# Mutating a minibinder against a carboxypeptidase regulatory-like domain

The target is a carboxypeptidase regulatory-like domain-containing protein from Fimbriiglobus ruber.

Target sequence: MIPLLGCFVLFASLSGGCERVNRLKVYPVRGEVTVDGKPAAGARIFFHPEANLADPRALRPIAIVEADGSFRLTTYLANDGAPAGEYVVTVTWPTKAGADEEISGDRLKYAYADAKKSKLRVTVKAGNNDLEPFRLK

Starting minibinder: SWYRDVLEVLEEAIDWAEERDEHSRRALEEFKRLIEELAGDRDFSEEEKRRILRAMRRHLKRNGFSEVMILNIVSKLQ

Folding the sequences together gives this model.
């Protein structure tokens, strides 16, 4: 049984009820984001599958940049990574970050926010993925 | 419809929570029931969508969801 995929195994249950169809295998992904050489703490990162850029419901691994500028991608479970494949990366860095309030603004002036215009490309491979830092301006 | 997208995203999150902790699962189901009770399958204005997403963020935050998990759920409905 694979408990990391959300299966709950009951002794009396031998059916495939422990398996969650449509979950892709994910691989660890780590990286860093700096803006003008400084950690972009609180920036939001989206990995858009290149095959599905026009699909707003496509599975999109995400991260929030830590205080030291590092991030780890989340797809299904916190920090579980991303499916293997080709991605276009977008980054926004909110100017207003209320806890329960609407998040608004972008300290990067939307320079990295549009997946159709982004030049940031990443390939995720099976295994560990330690990405080159995103050095943004 | 956007209404059905909301329910589908919540169902996916509920499935995730079943193996993690009961509190998170109950919080997600509670919000799903509120949407089912207070809204119908209809067209929502952009302002209405923003209000619902803000309510979702607030509810999840109050129930201990991390910011990355809130973003994971909410961004699918943006």
């Amino acid at each position: 049984m694979i408990p990391l995929l959300g299966c709950f195994v009951l002794f009396a249950s031998l059916s495939g009820g422990c398996e969650r169809v449509n979950r892709l295998k994910v691989y660890p992904v780590r990286g860093e984001v700096t803006v003008d050489g400084k950690p972009a703490a609180g920036a939001r990162i989206f990995f858009h599958p290149e095959a599905n850029l026009a699909d707003p419901r496509a599975l999109r691994p995400i991260a929030i940049v830590e205080a030291d500028g590092s991030f780890r991608l989340t797809t299904y479970l916190a920090n579980d990574g991303a499916p293997a494949g080709e991605y276009v990366v977008t980054v926004t860095w909110p100017t207003k970050a209320g806890a329960d309030e609407e998040i608004s603004g972008d300290r990067l002036k939307y320079a990295y926010a549009d997946a159709k215009k982004s030049k940031l490309r990443v390939t995720v491979k099976a295994g560990n993925n330690d990405l080159e830092p995103f050095r943004l301006k | 419809s956007w209404y059905r997208d909301v329910l589908e995203v919540l169902e996916e999150a509920i499935d995730w929570a079943e193996e993690r902790d009961e509190h998170s699962r109950r919080a997600l189901e509670e919000f799903k029931r509120l949407i089912e009770e207070l809204a119908g399958d209809r067209d929502f204005s952009e302002e209405e969508k923003r209000r619902i997403l803000r309510a979702m963020r607030r509810h999840l935050k109050r129930n201990g969801f991390s910011e990355v998990m809130i973003l994971n759920i909410v961004s699918k409905l943006q």

All structures and changes in binding described here come from computation, not measurement.

1. The first mutation, A17Q, is expected to enhance affinity. The binder's Ala17, in a loop, has no stable contact, and glutamine only grazes the target's Leu77. Nearby, the binder's Trp16 gives up Leu77 and a hydrogen bond to the backbone of target Tyr76, settling against the target's Arg23 and Tyr76 instead. Binder Met69 now meets Leu77. The benefit may come from this rearrangement more than from the glutamine's own contact. A17Q joins the baseline.

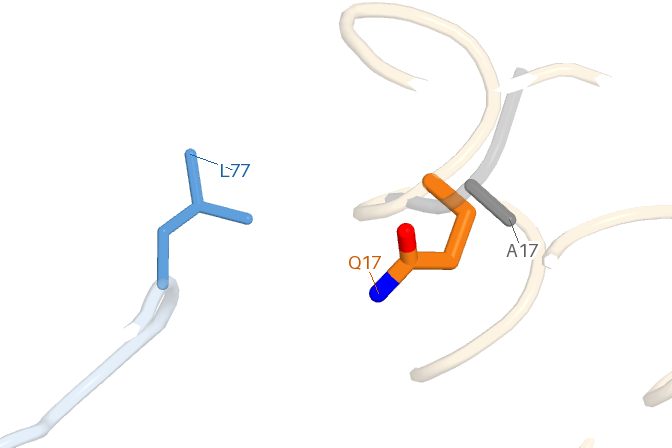
A17Q beside the target's Leu77, with the old side chain gray, the new one orange and target residues blue. Dashes in these pictures mark polar contacts in a single prediction; only those that persist from model to model count as bonds in the text.

2. V68I leaves predicted binding about the same. Val68, on the binder's fourth helix, rests against the target's Ile62 and Thr74. Isoleucine, one carbon larger, keeps both and also reaches Ala63 and Ile64. The patch evidently has room for it, but the added contact brings no clear gain here, and the baseline keeps valine.

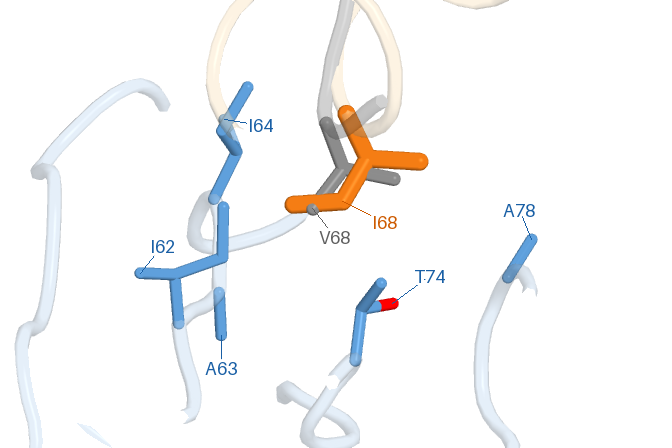
V68I with the target's Ile62, Ala63, Ile64, Thr74 and Ala78.

3. With V9I, little change in affinity is expected. Val9, on the binder's first helix, just brushes the target's Arg57, and isoleucine lies against it more fully. Extra hydrocarbon next to a flexible, charged side chain may simply be worth little. The mutation is dropped.

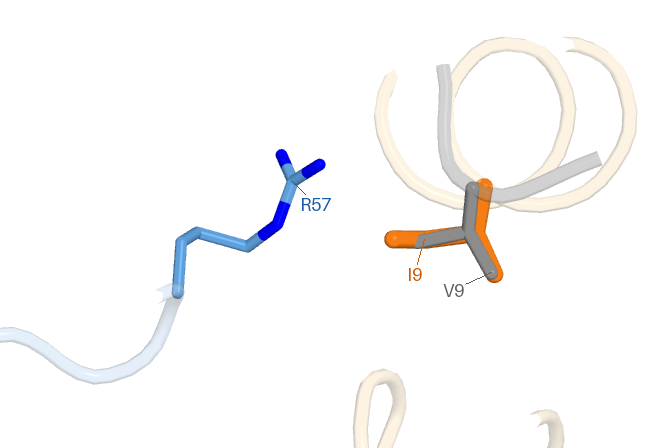
V9I next to the target's Arg57.

4. Predicted binding is much weaker for E19P/V68G. The variant cannot be placed on the target with confidence, so its contacts are unknown. Glycine removes the binder side chain that covered the target's Ile62 and Thr74, and it tends to destabilize helices. The binder's Glu19 has no lasting contact in the baseline, but proline could restrict its loop. Either change may be responsible, and neither is kept.

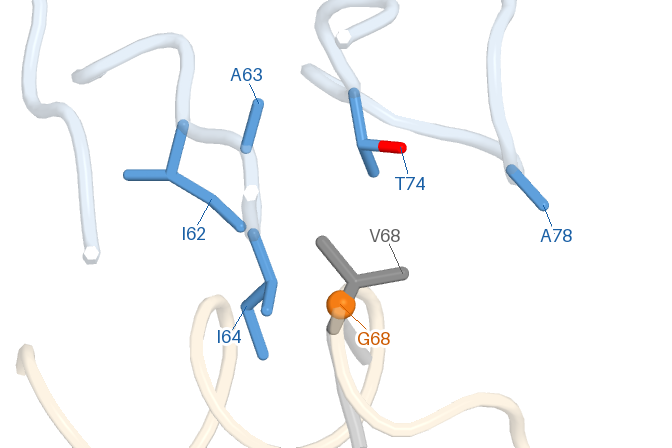
V68G with the target's Ile62, Ala63, Ile64, Thr74 and Ala78.

5. W16Y/K76Y is expected to enhance affinity. At binder position 16, tyrosine still lies against the target's Arg23 and Tyr76, though the backbone hydrogen bond to Arg23 goes. On the fourth helix, the binder's Lys76 only skims the target's Pro56, Arg57 and Arg60. Its tyrosine replacement leans on Arg60 and hydrogen bonds to both its side chain and backbone. A neutral, polar ring plausibly suits these arginines better than another positive charge, although this round cannot separate the mutations. Both enter the baseline, despite the loss of salt bridges from binder Glu8 and Glu12 to target Arg57.

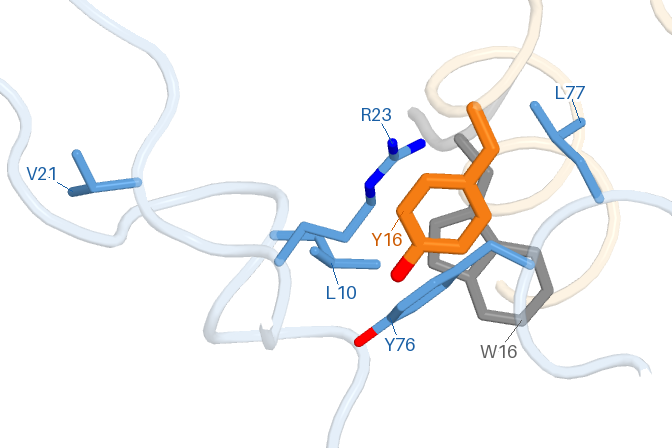
W16Y among the target's Leu10, Val21, Arg23, Tyr76 and Leu77.

6. E18H/Y76M is expected to reduce affinity sharply. The binder's loop residue Glu18 rests on the target's Leu77, while histidine finds no regular partner. Methionine at binder position 76 loses all of tyrosine's contact with target Arg60, and it has no hydroxyl to rebuild the hydrogen bonds. With both sites disengaged, the cost cannot be assigned to one. The baseline stands.

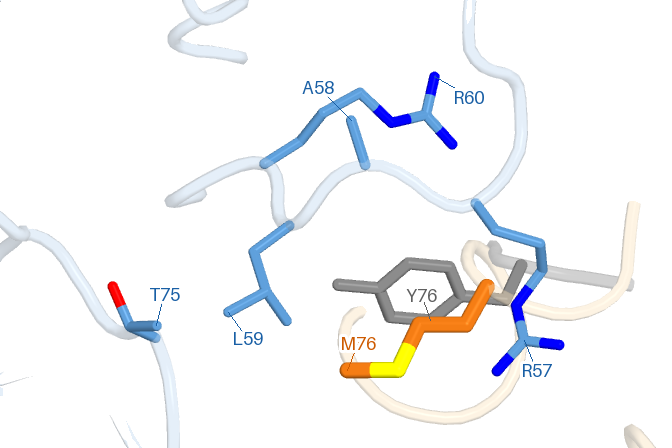
Y76M near the target's Arg57, Ala58, Leu59, Arg60 and Thr75.

7. For R58L/V68G, predicted binding is far weaker, and no reliable bound structure emerges. Leucine replaces an arginine on the binder's third helix that lies against the oppositely charged target Asp100. Glycine strips away Val68, which in this baseline touches target Ile64. V68G is shared with round 4, making it a natural suspect, though it is not tested alone. Both mutations are discarded.

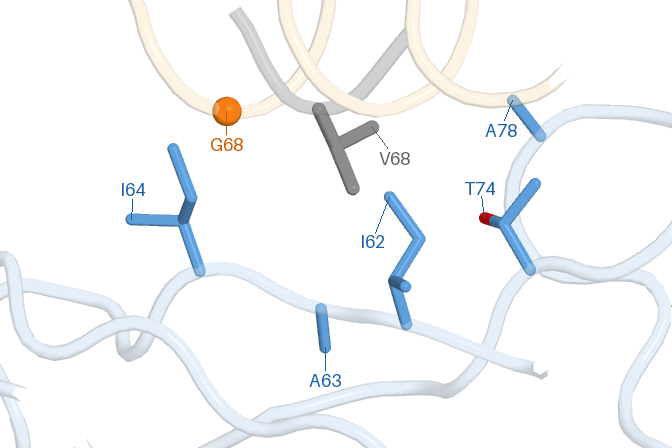
V68G shown against the target's Ile62, Ala63, Ile64, Thr74 and Ala78.

8. A large drop in affinity is predicted for E8I/N72W. The binder's Glu8 hardly touches the target in this baseline, and isoleucine makes no consistent contact. Binder Asn72 fits against the target's Ile62 and Thr74 and hydrogen bonds to the backbone of Thr75. Tryptophan keeps Ile62 and that bond but loses Thr74. The binder also shifts, and its Tyr76 no longer leans on target Arg60. The ring may be too bulky here, though E8I could contribute. Neither is retained.

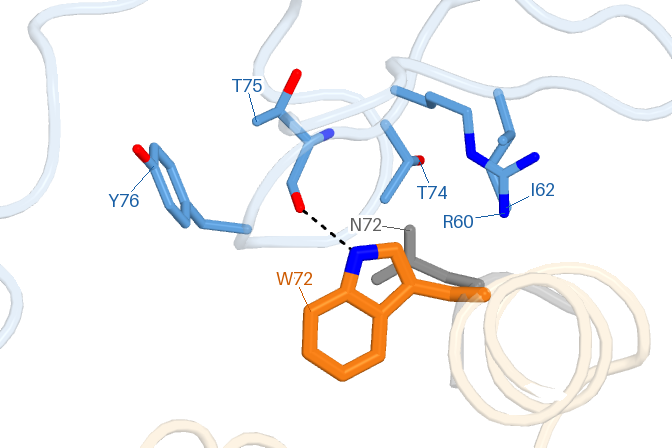
N72W with the target's Arg60, Ile62, Thr74, Thr75 and Tyr76.

9. Y16W/V68I makes predicted binding much stronger, and becomes the new baseline. The binder's restored Trp16 stays against target Tyr76 and regains the backbone hydrogen bond to Arg23. Where valine touched Ile64, the binder's Ile68 spreads over the target's Ile62, Ala63, Ile64, Thr74 and Ala78. Binder Glu8 also recovers its salt bridge to target Arg57. V68I made little difference in round 2, so the gain may reflect tryptophan's return, a changed setting for isoleucine, or both. This design differs from the round 2 variant only by K76Y, which argues that the tyrosine is valuable.

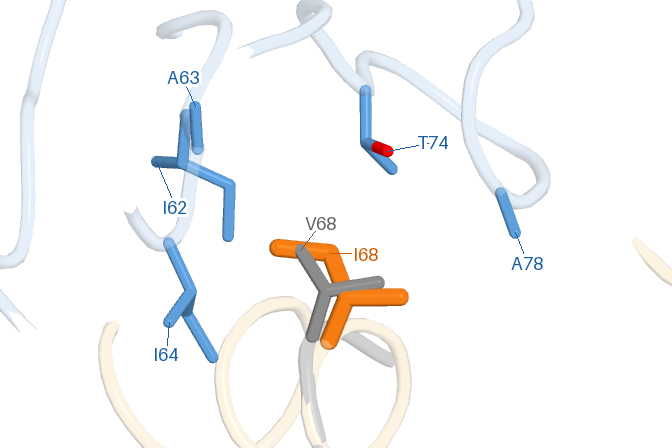
V68I amid the target's Ile62, Ala63, Ile64, Thr74 and Ala78.

10. L71V/Y76K is expected to reduce affinity greatly. Leu71, on the binder's fourth helix, spans the target's Arg44, Ile62 and Ile64, whereas the shorter valine reaches only Ile62. Lysine at binder position 76 trades the hydrogen bonds to target Arg60 for glancing contact with Pro56, Arg57 and Arg60. The binder moves on the target. Both lost coverage and a positive charge beside the arginines probably matter, and the baseline is unchanged.

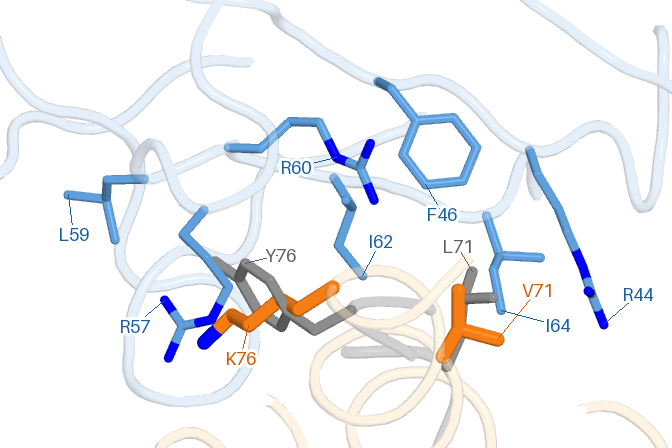
L71V and Y76K with the target's Arg44, Phe46, Arg57, Leu59, Arg60, Ile62 and Ile64.

11. Predicted binding is also much weaker with D5G/E18K. Asp5, on the binder's first helix, forms a salt bridge with the target's Arg57 that glycine cannot make. Lysine at binder position 18 loses glutamate's contact with target Leu77. Together they make the binder more positive, which may sit poorly with an arginine-rich surface. Their separate effects are unknown, and both are left behind.

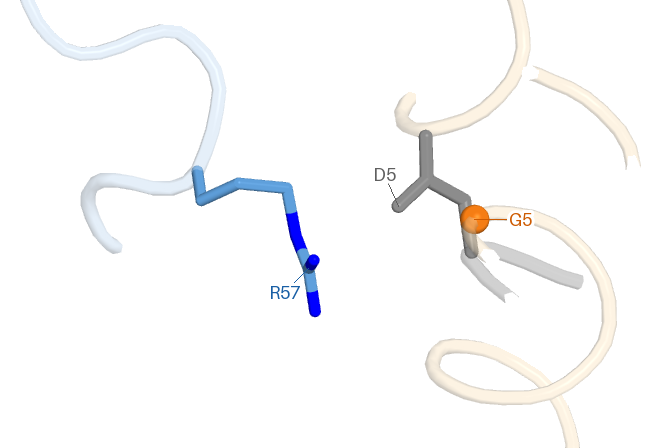
D5G beside the target's Arg57.

12. R58Y/L71I is expected to reduce affinity steeply, and the model finds no convincing way to dock it. Tyrosine removes the binder's positive charge next to target Asp100. Isoleucine is the same size as the binder's Leu71 but branches closer to the backbone, which could spoil the fit across the target's Arg44, Ile62 and Ile64. Without a dependable structure, these remain guesses. The baseline holds.

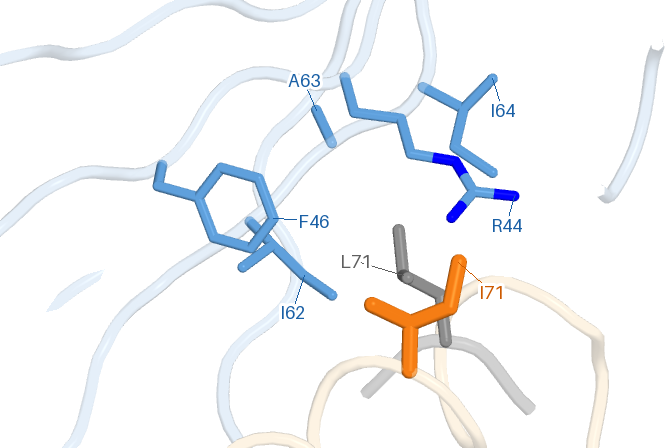
L71I with the target's Arg44, Phe46, Ile62, Ala63 and Ile64.

13. With L71W, predicted binding is far weaker. Again the bound arrangement is uncertain, but this time a single mutation is responsible. Tryptophan is probably too large for the space the binder's leucine fills against the target's Arg44, Ile62 and Ile64. Alongside the valine and isoleucine variants, this suggests that shape matters here as well as hydrophobicity. Leu71 stays.

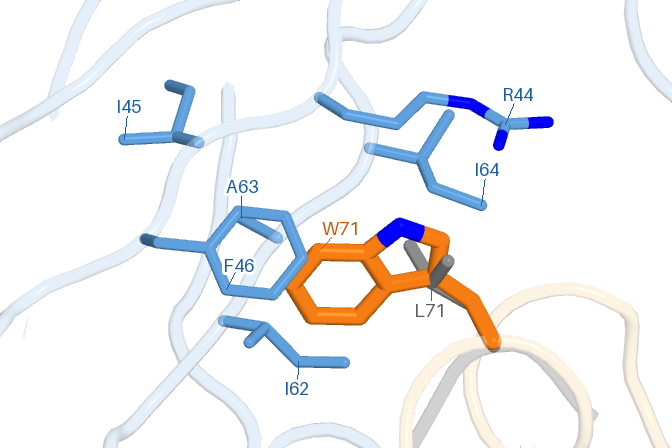
L71W laid onto the earlier design's pose, with the target's Arg44, Ile45, Phe46, Ile62, Ala63 and Ile64.

14. E18F/Y76Q is expected to cost a great deal of affinity. Phenylalanine at binder position 18, although hydrophobic, does not keep the contact with target Leu77. Glutamine at binder position 76 can hydrogen bond in principle, yet it only brushes the target's Pro56, Arg57 and Arg60, perhaps lacking tyrosine's reach and flat face. The binder shifts, and its third helix loses contacts with the target's Asp100 and Glu102. The pair is set aside.

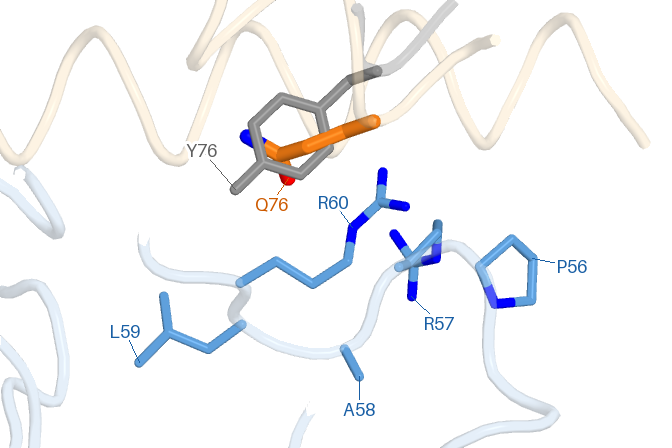
Y76Q near the target's Pro56, Arg57, Ala58, Leu59 and Arg60.

15. E8D/E67K leaves predicted affinity essentially level. The shorter aspartate at binder position 8 loses the salt bridge to target Arg57. On the binder's fourth helix, Glu67 pairs with the target's Arg44 and touches Ile64, while lysine lies against Glu101 instead. The salt bridge to target Glu102 also passes from the binder's Arg50 to its Arg54. New contacts may offset the lost ones, or these charge pairs may contribute little. The baseline keeps both glutamates.

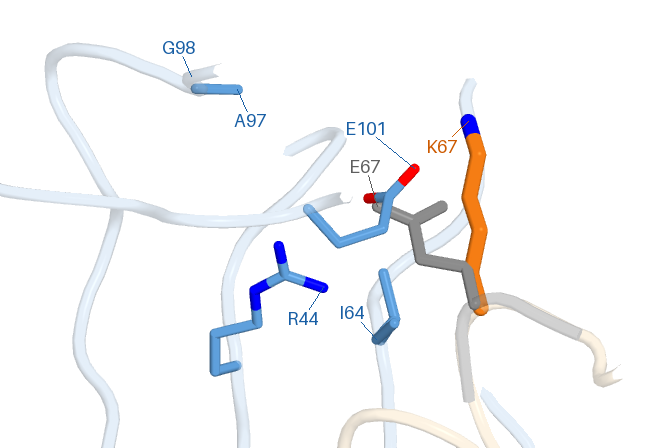
E67K with the target's Arg44, Ile64, Ala97, Gly98 and Glu101.

16. R58Q/I68Q yields much weaker predicted binding. Glutamine at binder position 58 loses the contact with target Asp100. At binder position 68, glutamine still meets the target's Ile62, Ala63 and Thr74, and adds hydrogen bonds to Thr74, Asn79 and the backbones of Ile64 and Arg72. Those bonds may not repay the cost of taking a polar group out of water and into a largely hydrophobic patch, though R58Q could share the blame. Neither is adopted.

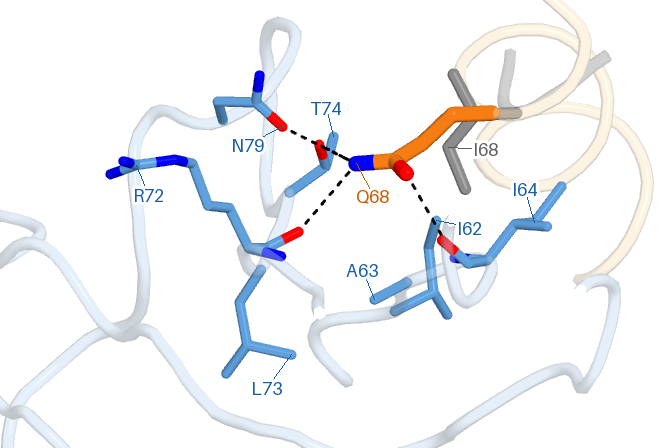
I68Q with the target's Ile62, Ala63, Ile64, Arg72, Leu73, Thr74 and Asn79.

17. R50G is expected to make little difference to affinity. Arg50, on the binder's third helix, lies against the target's Glu102 and forms a salt bridge with it, and glycine makes no such contact. That pairing with a target loop therefore appears dispensable, perhaps because water competes well for both charges. With no gain, the baseline stays as it is.

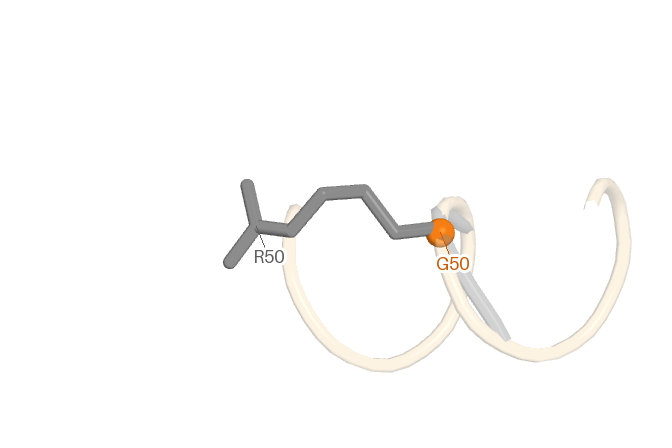
R50G, with the old binder laid onto the new pose and no target residue close enough to draw.

The best design is the one from round 9, carrying A17Q/V68I/K76Y, with position 16 back at its original tryptophan. Its interface is modelled with confidence, and its predicted binding is much stronger than that of the starting design.

Final minibinder: SWYRDVLEVLEEAIDWQEERDEHSRRALEEFKRLIEELAGDRDFSEEEKRRILRAMRRHLKRNGFSEIMILNIVSYLQ

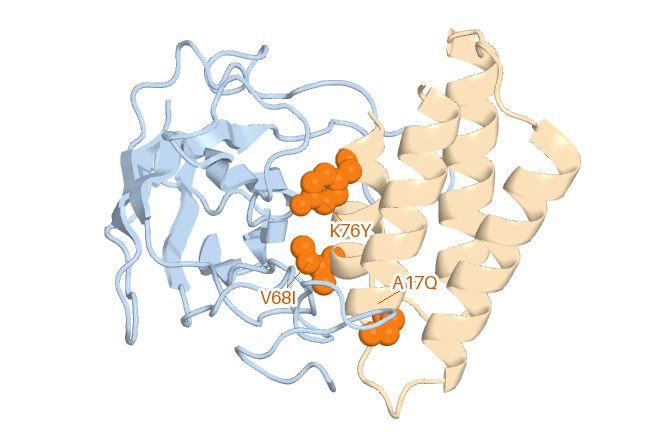
The final complex, with the target pale blue, the binder pale orange and the side chains that differ from the start as orange spheres.

The predictions favor a binder whose fourth helix fits closely over the target's strand residues Ile62, Ala63 and Ile64. On that helix, they prefer leucine at position 71, a branched hydrophobic side chain such as isoleucine at 68, and a compact polar asparagine at 72. Tyrosine at 76 suits the target's Arg60, offering both a ring and hydrogen bonds. Elsewhere on the binder, the favored combination has Trp16 by the target's Arg23 and Tyr76, with Gln17 next to it.

The binder's Asp5, Glu18 and Arg58, facing the target's Arg57, Leu77 and Asp100 respectively, are prudent to keep, although each was changed only alongside another mutation. The salt bridges from binder Glu8, Arg50 and Glu67 look more negotiable.

The clearest thing to avoid is tryptophan at binder position 71. On the evidence of paired mutations, the predictions also disfavor valine or isoleucine there, glycine or glutamine at 68, tryptophan at 72, and methionine, lysine or glutamine at 76.